User: Here are a target, tartrate dehydrogenase decarboxylase from Dothideomycetes (possibly one domain of it), and a nanobody designed against it.

Target: MPRAPTHMIEVIGEPNRSASIRMSNYNGSAKSSEKKGDVPQDDVRELMSLVSSLRGFPSHPSKDVYGLDTKISLNTMEIQWSNEEDDAAMQGGELAGEQKDEFKRIVESVEALGRQFARQDSAV

Starting nanobody: QVQLVESGGGLVQAEGSLRLSCLVSGDVRRILLMGWYRQAPGKQREFVARIFFDGSTKYADSVRGRFTISKDNSKKTLYLQMGSLQPEDTAVYYCRLESSGNYWGQGTQVTVSS

Predicted structure:
């Protein structure tokens, strides 16, 4: 089994509407805490613009090609992408520096959205 | 439709300070993140600092502790306070709107003399 995450952030909604956001922490396989909230429509629109660049970025099912020990799973009407997918984007070489930086910017932006908007404790 | 205009560059002696400004104008509704980059002669452009909409910041290791990024949302202005400047900080500094449309300013020259 792949390792369970220690921390997860989920943003669920539609591009032109507000979205729900959840931040979860795990102790082993068990969820130990969760916070939730809503991301305003304007912030959702900006996040969607930012993540659209991930289309066609390299992925690898087991190698941490972005170097952040972080998984992104993106699923919209237009884009289904994950950095842990198999194959067509798999490579033996290095990523372009701009792609690593873009991935990092997306991770950090989602973390910022979580800090700002996922503030309400919810039952685990 | 979006313009970024840097200012505040110039010639300064080592250990000196400068404050760069970047004015954002045009049709920008929401900014998730902005940053500063620099390019020294003969080198690739490198990341310097980044600020997110919630005020959190990230820095390149080479400038951590010496540079401070900040913003003033009411003035639509991004700042870079540079302290303890060294000759290796000599570069053209660019501001960048990193979320909506990926815009760059024209750059402002910073020259640090020993």
């Amino acid at each position: 089994m792949p390792r369970a995450p220690t921390h997860m952030i989920e943003v669920i909604g539609e591009p032109n509407r507000s979205a729900s956001i959840r931040m979860s922490n795990y102790n082993g396989s068990a969820k130990s805490s969760e916070k939730k909230g809503d991301v305003p429509q304007d912030d959702v629109r900006e996040l969607m613009s930012l993540v659209s660049s991930l289309r066609g970025f390299p992925s690898h099912p087991s190698k941490d090609v972005y170097g952040l020990d972080t998984k992104i799973s993106l699923n919209t009407m237009e884009i289904q992408w994950s950095n842990e997918e198999d194959d067509a984007a798999m490579q033996g070489g290095e990523l372009a520096g701009e792609q690593k930086d873009e991935f990092k910017r997306i991770v950090e932006s989602v973390e910022a959205l979580g800090r700002q908007f996922a503030r309400q404790d919810s039952a685990v | 439709q979006v313009q970024l205009v840097e200012s505040g560059g110039g010639l300064v002696q080592a250990e000196g300070s400068l404050r760069l400004s970047c004015l954002v104008s045009g049709d920008v509704r929401r900014i998730l993140l902005m940053g500063w980059y620099r390019q020294a002669p003969g080198k690739q452009r490198e990341f310097v600092a980044r600020i997110f909409f919630d005020g959190s910041t990230k820095y390149a290791d080479s400038v951590r502790g010496r540079f401070t990024i900040s913003k003033d949302n009411s003035k639509k202005t991004l700042y870079l306070q540079m302290g303890s400047l060294q000759p290796e900080d000599t570069a053209v500094y660019y501001c960048r709107l990193e979320s909506s449309g990926n815009y760059w300013g024209q750059g402002t020259q910073v020259t640090v003399s020993s």

Where do they meet?

Model: On a largely helical surface spanning the target's D42 to L47 and E98 to F117, which mixes charged and nonpolar side chains. Numbering is sequential along each chain, not by an antibody scheme. All structures and outcomes here are model predictions, and experiments might show otherwise.

User: The first candidate is R50G, in the nanobody's CDR2. R50 forms salt bridges with the target's D101 and E108 and lies against R105. What happens?

Model: Predicted affinity falls sharply, and no reliable pose emerges. Glycine removes both charge and bulk, so either loss could be responsible.

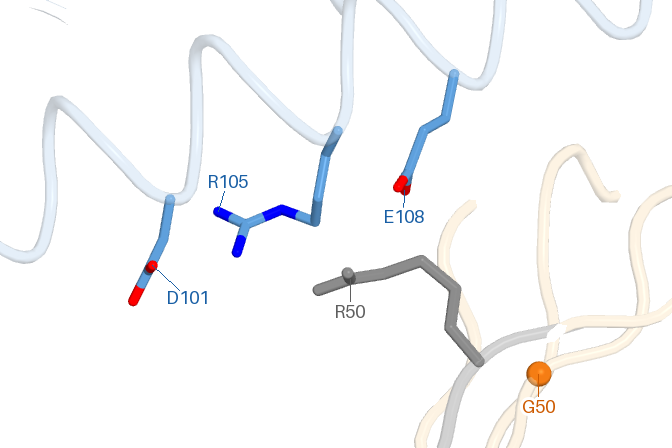
R50G near the target's D101, R105 and E108, with the old side chain gray, the new one orange and target residues blue. Here and below, any dashes link polar atoms that lie close in one sampled model; the text follows the consensus of the predictions, so the two can differ.

User: What about D54N? This CDR2 aspartate touches the target's A112 and pairs with R115.

Model: It is strongly disfavored by the calculation, leaving the pose uncertain. Asparagine has a similar shape but no charge, which suggests the salt bridge matters.

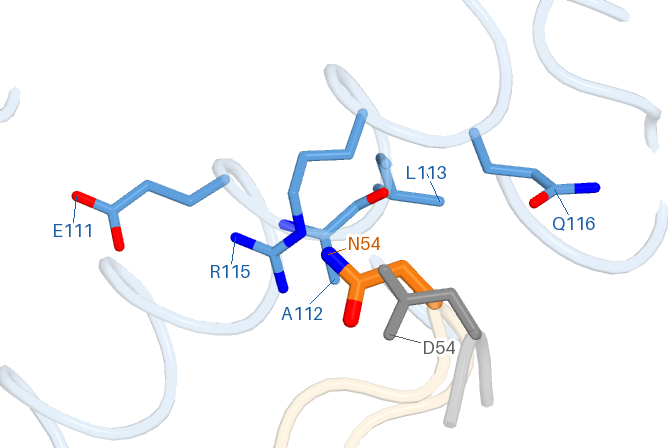
D54N laid onto the earlier pose, near the target's A112, R115 and Q116.

User: Next door, F53 rests on the target's A112, L113, Q116 and F117. How does F53I fare?

Model: It outperforms the start in silico and becomes the best design so far. Isoleucine keeps A112, L113 and F117, while the nanobody's D54 now packs against R115 and Q116. A smaller hydrophobic side chain may let the loop settle closer.

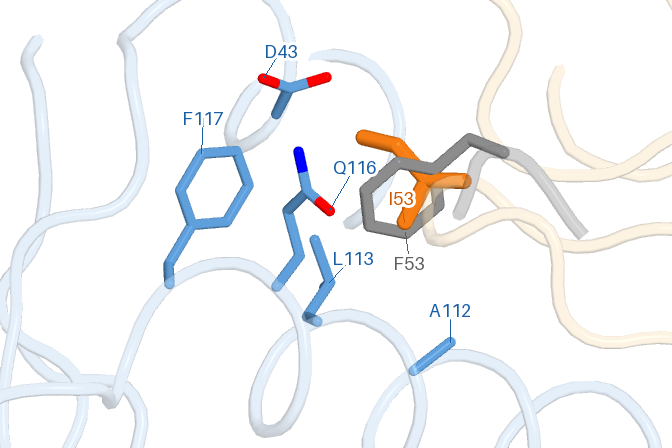
F53I beside the target's A112, L113, Q116 and F117.

User: With I53 in place, what does D54V do? The aspartate lies against the target's A112, R115 and Q116, still paired with R115.

Model: The modelled interaction gets much weaker, with no dependable pose. Valine, like asparagine, cannot offer R115 a negative charge, which is the likely problem.

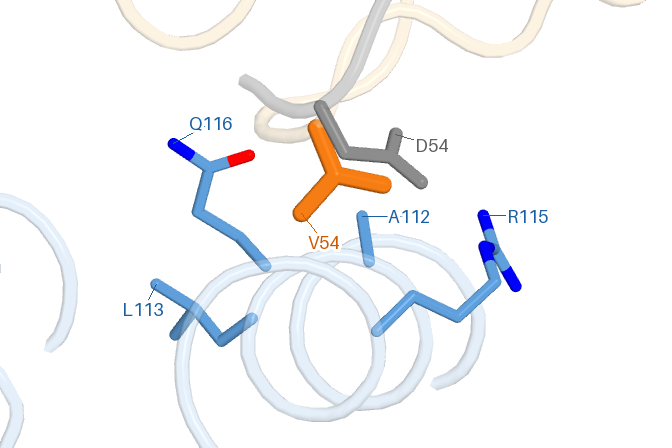
D54V laid onto the earlier pose, near the target's A112, R115 and Q116.

User: And I53L, where isoleucine touches the target's A112, L113 and F117?

Model: Predicted affinity falls. Leucine retains only F117, and the nanobody's L32 loses the target's L47. The side chains are isomers, so isoleucine's branching near the backbone probably fits this surface better.

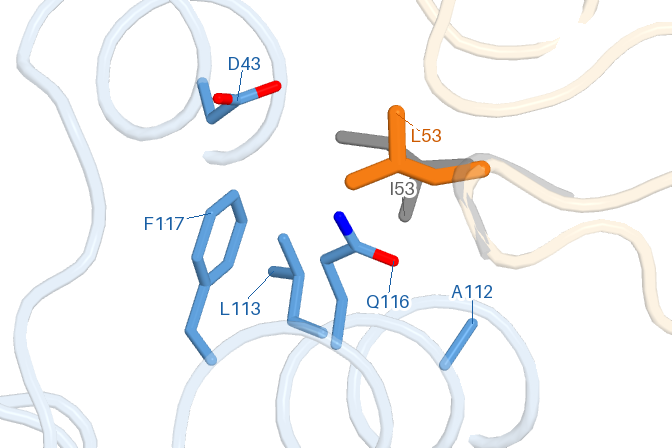
I53L beside the target's A112, L113 and F117.

User: How about I53N, against those same target residues?

Model: That candidate underperforms badly in silico, and its placement is unclear. A polar amide presumably gives up hydrophobic packing without finding hydrogen bonds in return.

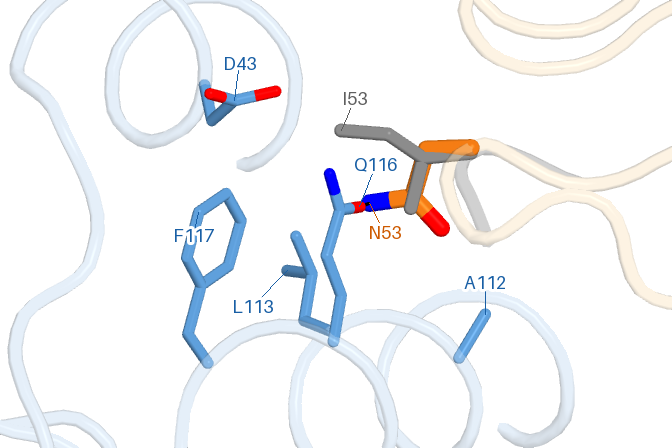
I53N near the target's A112, L113 and F117.

User: In CDR3, S100 only grazes the target's E46 and S49. What comes of S100D?

Model: The calculation disfavors it. Aspartate just brushes S49. A negative charge near E46 may be unwelcome, though such faint contacts explain little.

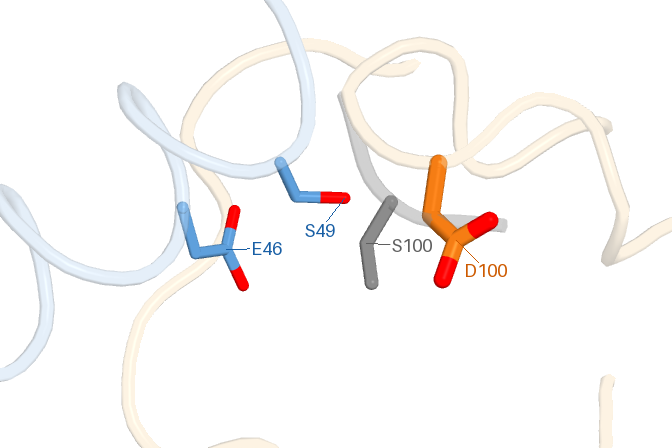
S100D near the target's E46 and S49.

User: In CDR1, L32 sits against the target's E46, L47 and L113. What does L32K give?

Model: A steep fall in predicted affinity, and no trustworthy pose. Although E46 is nearby, lysine probably brings its charge among the target's leucines, where shedding water is costly.

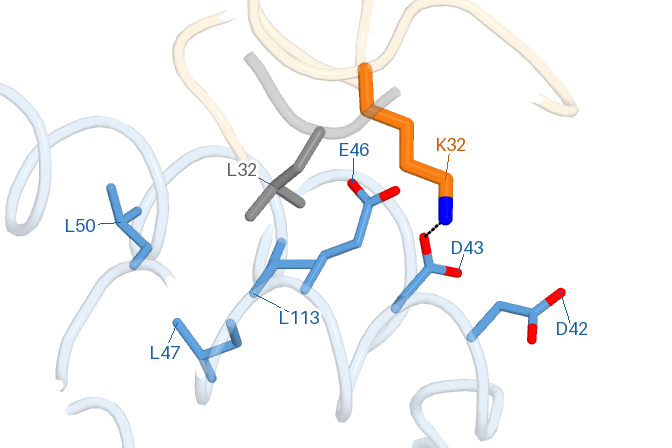
L32K near the target's E46, L47 and L113.

User: Its neighbor L33 leans on the target's R105. How does L33F do?

Model: The modelled interaction weakens greatly, and the pose is unresolved. The ring may be too bulky for this spot, but the contacts do not establish that.

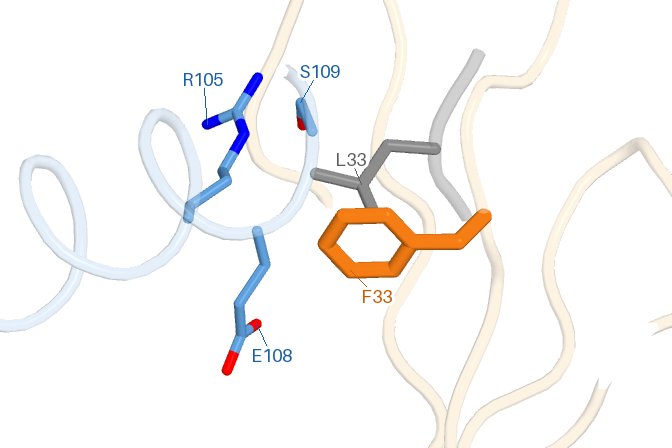
L33F near the target's R105, E108 and S109.

User: Back in CDR2, F52 covers the target's E108, S109 and A112. What about F52Y?

Model: This swap is favored by the calculation and joins I53 in the best design so far. Tyrosine preserves the packing and adds a hydrogen bond to E108. That bond likely explains the gain, even though the nanobody's D54 loses touch with Q116.

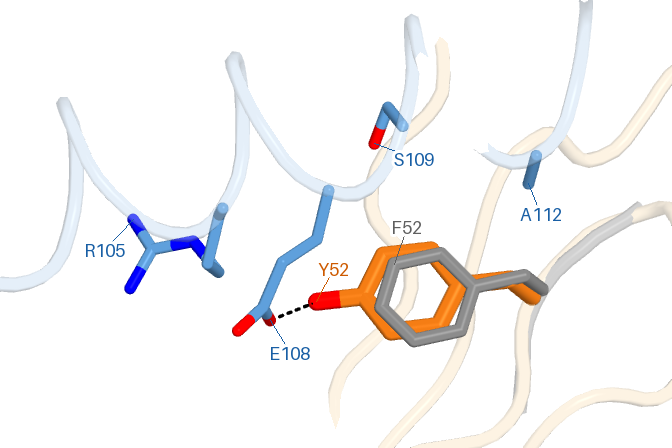
F52Y beside the target's E108, S109 and A112.

User: In this design, the nanobody's S100 hydrogen-bonds to the target's E46, through both side chain and backbone. What happens with S100A?

Model: It underperforms in silico. Alanine makes only glancing contact with E46 and S49, and the hydrogen bonds disappear. Serine's hydroxyl seems to help hold the loop there.

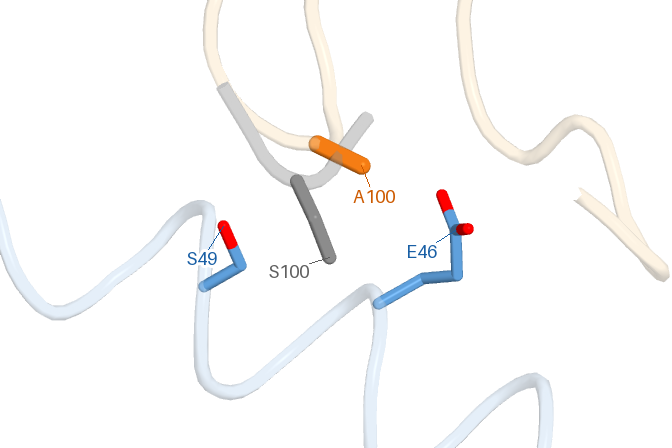
S100A near the target's E46 and S49.

User: And Y52V? The tyrosine bonds to the target's E108 and covers S109 and A112.

Model: Predicted affinity drops a long way, with no convincing pose. Valine lacks both the broad ring and the hydroxyl, so it probably cannot span that stretch of helix.

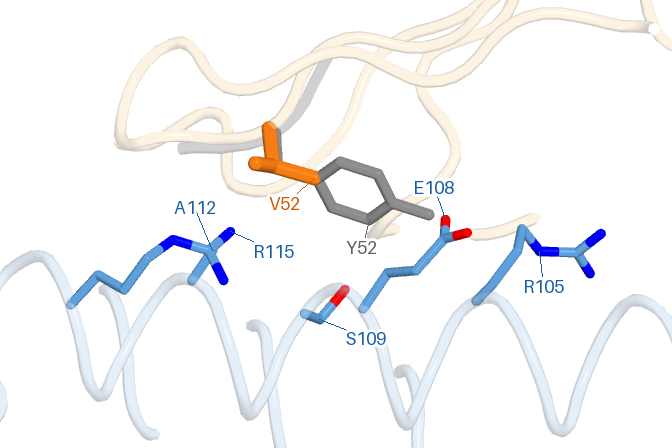
Y52V near the target's E108, S109 and A112.

User: The nanobody's L32 now contacts the target's E46 and L47. How does L32R fare?

Model: It is heavily disfavored by the calculation, and no clear pose results. As with lysine, a positive charge appears ill suited to this partly nonpolar spot.

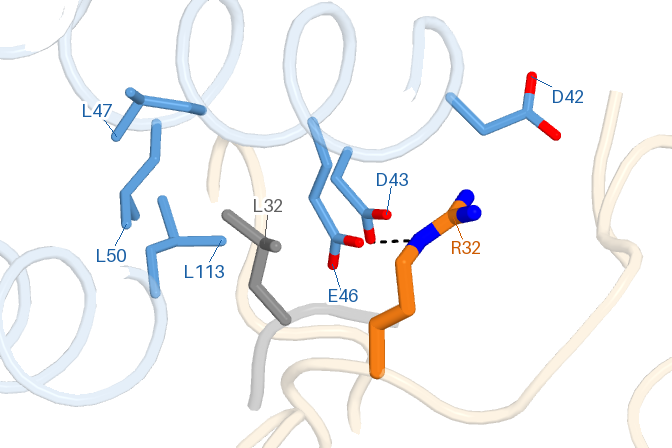
L32R near the target's D43, E46, L47 and L113.

User: What does D54N do alongside Y52 and I53? Here the aspartate touches the target's A112 and forms its salt bridge with R115.

Model: Again the modelled interaction gets far weaker and the pose is in doubt. The neighboring swaps do not seem to lessen the need for a charge facing R115.

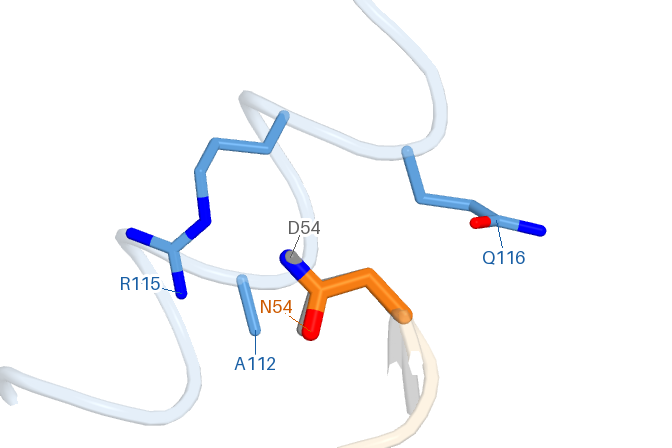
D54N laid onto the earlier pose, beside the target's A112, R115 and Q116.

User: In CDR1, R30 lies against the target's D42 and D43, with a salt bridge to D43. What about R30Q?

Model: Predicted affinity falls. Glutamine still touches both and hydrogen-bonds to D43, but a neutral partner probably serves this acidic patch less well than arginine.

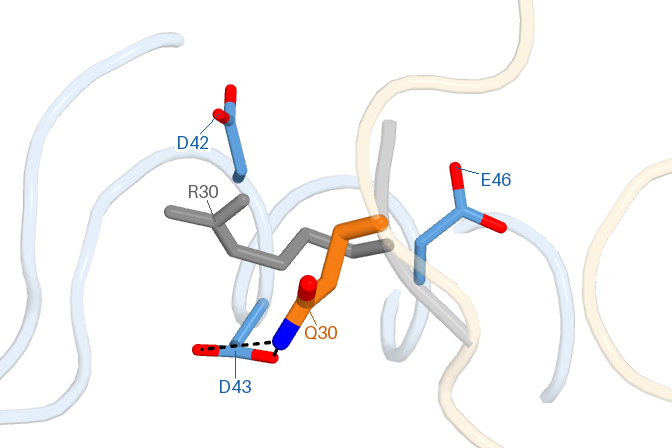
R30Q beside the target's D42, D43 and E46.

User: How does Y52R do, replacing the ring that sits on the target's E108, S109 and A112 and bonds to E108?

Model: It underperforms by a wide margin in silico, without a credible pose. Arginine could in principle pair with E108, but the flat aromatic surface seems to matter more.

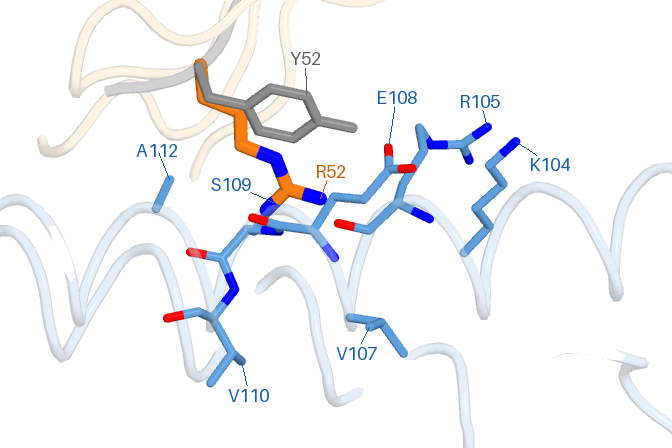
Y52R laid onto the earlier pose, near the target's R105, E108, S109 and A112.

User: What about S100Y, at the nanobody serine that hydrogen-bonds to the target's E46?

Model: The calculation strongly disfavors it. Tyrosine rests on E46 without those bonds. The nanobody's L32 gains a backbone hydrogen bond to E46, while its K58 loses E108. The large ring may shift the whole binder.

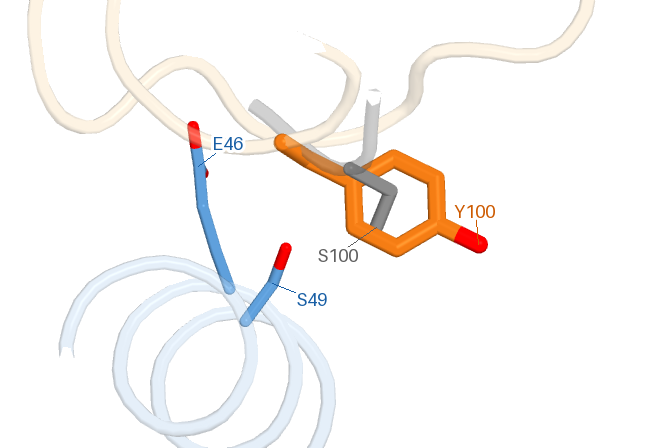
S100Y near the target's E46 and S49.

User: Also in CDR3, S99 lightly brushes the target's E46 and S49. What does S99D do?

Model: Predicted affinity is essentially unchanged, and the swap is not kept. Aspartate sits near the like-charged E46 at little apparent cost, perhaps because it stays exposed to water.

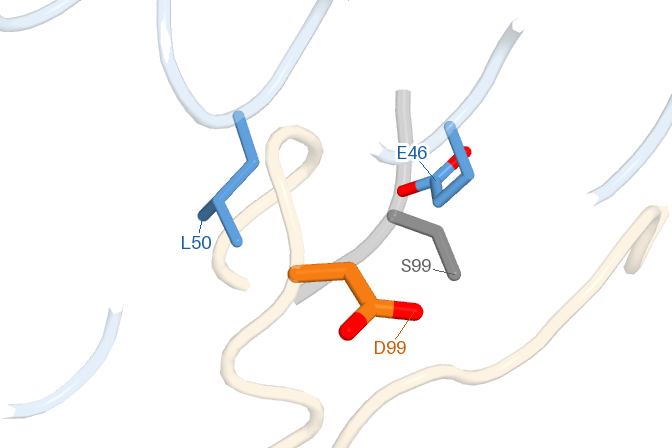
S99D near the target's E46 and L50.

User: And L32F, where the nanobody's leucine touches the target's E46 and L47?

Model: The modelled interaction gets stronger, so this swap is kept. Phenylalanine holds those contacts and reaches D43 and L113, and the nanobody's I53 also meets D43. Its R30 loses D42, and its R50 loses the salt bridge to D101. A larger nonpolar side chain probably fills the space between the target's helices well enough to outweigh these losses.

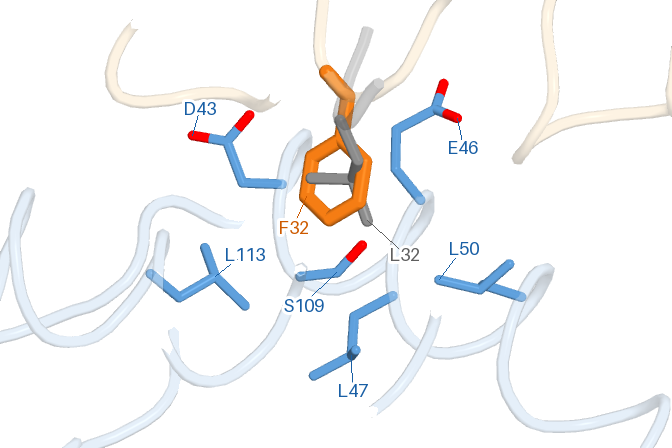
L32F beside the target's D43, E46, L47 and L113.

User: Which design comes out best overall?

Model: The one carrying L32F, F52Y and F53I. It far outperforms the start in silico, and its interface is predicted with confidence.

Final nanobody: QVQLVESGGGLVQAEGSLRLSCLVSGDVRRIFLMGWYRQAPGKQREFVARIYIDGSTKYADSVRGRFTISKDNSKKTLYLQMGSLQPEDTAVYYCRLESSGNYWGQGTQVTVSS

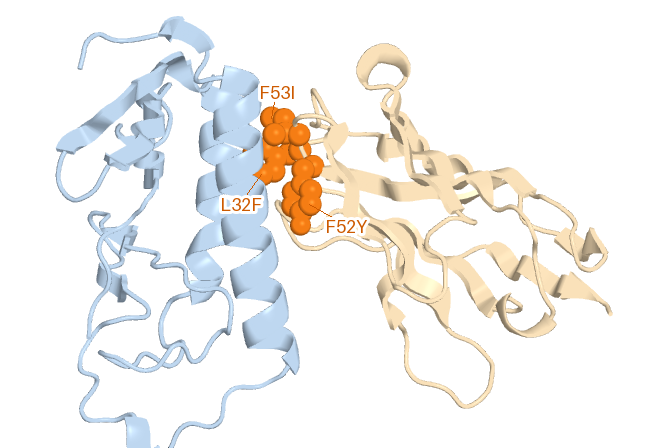
The final complex, with the target pale blue, the nanobody pale orange and side chains that differ from the start as orange spheres.

User: What does this target want from a binder?

Model: The predictions favor a hydrophobic center with matched charges around it. At the center, the nanobody's F32 meets the target's L47 and L113, its I53 fits against A112, L113 and F117, and its Y52 covers the helix while hydrogen-bonding to E108.

Around these, the calculation favors the nanobody's negative D54 facing R115 and positive R30 facing D43. Its R29 and E98 also pair with the target's D42 and R105, though neither is varied here. R50, L33 and S100 each do better than the replacements tried, although the final pose shows no salt bridge for R50 and has S99, rather than S100, bonding to E46.

The predictions argue against a positive charge at nanobody position 32, a ring at 33, glycine at 50, loss of the ring at 52, a polar or differently shaped side chain at 53, neutral residues at 30 or 54, and bulk, negative charge or loss of the hydroxyl at 100.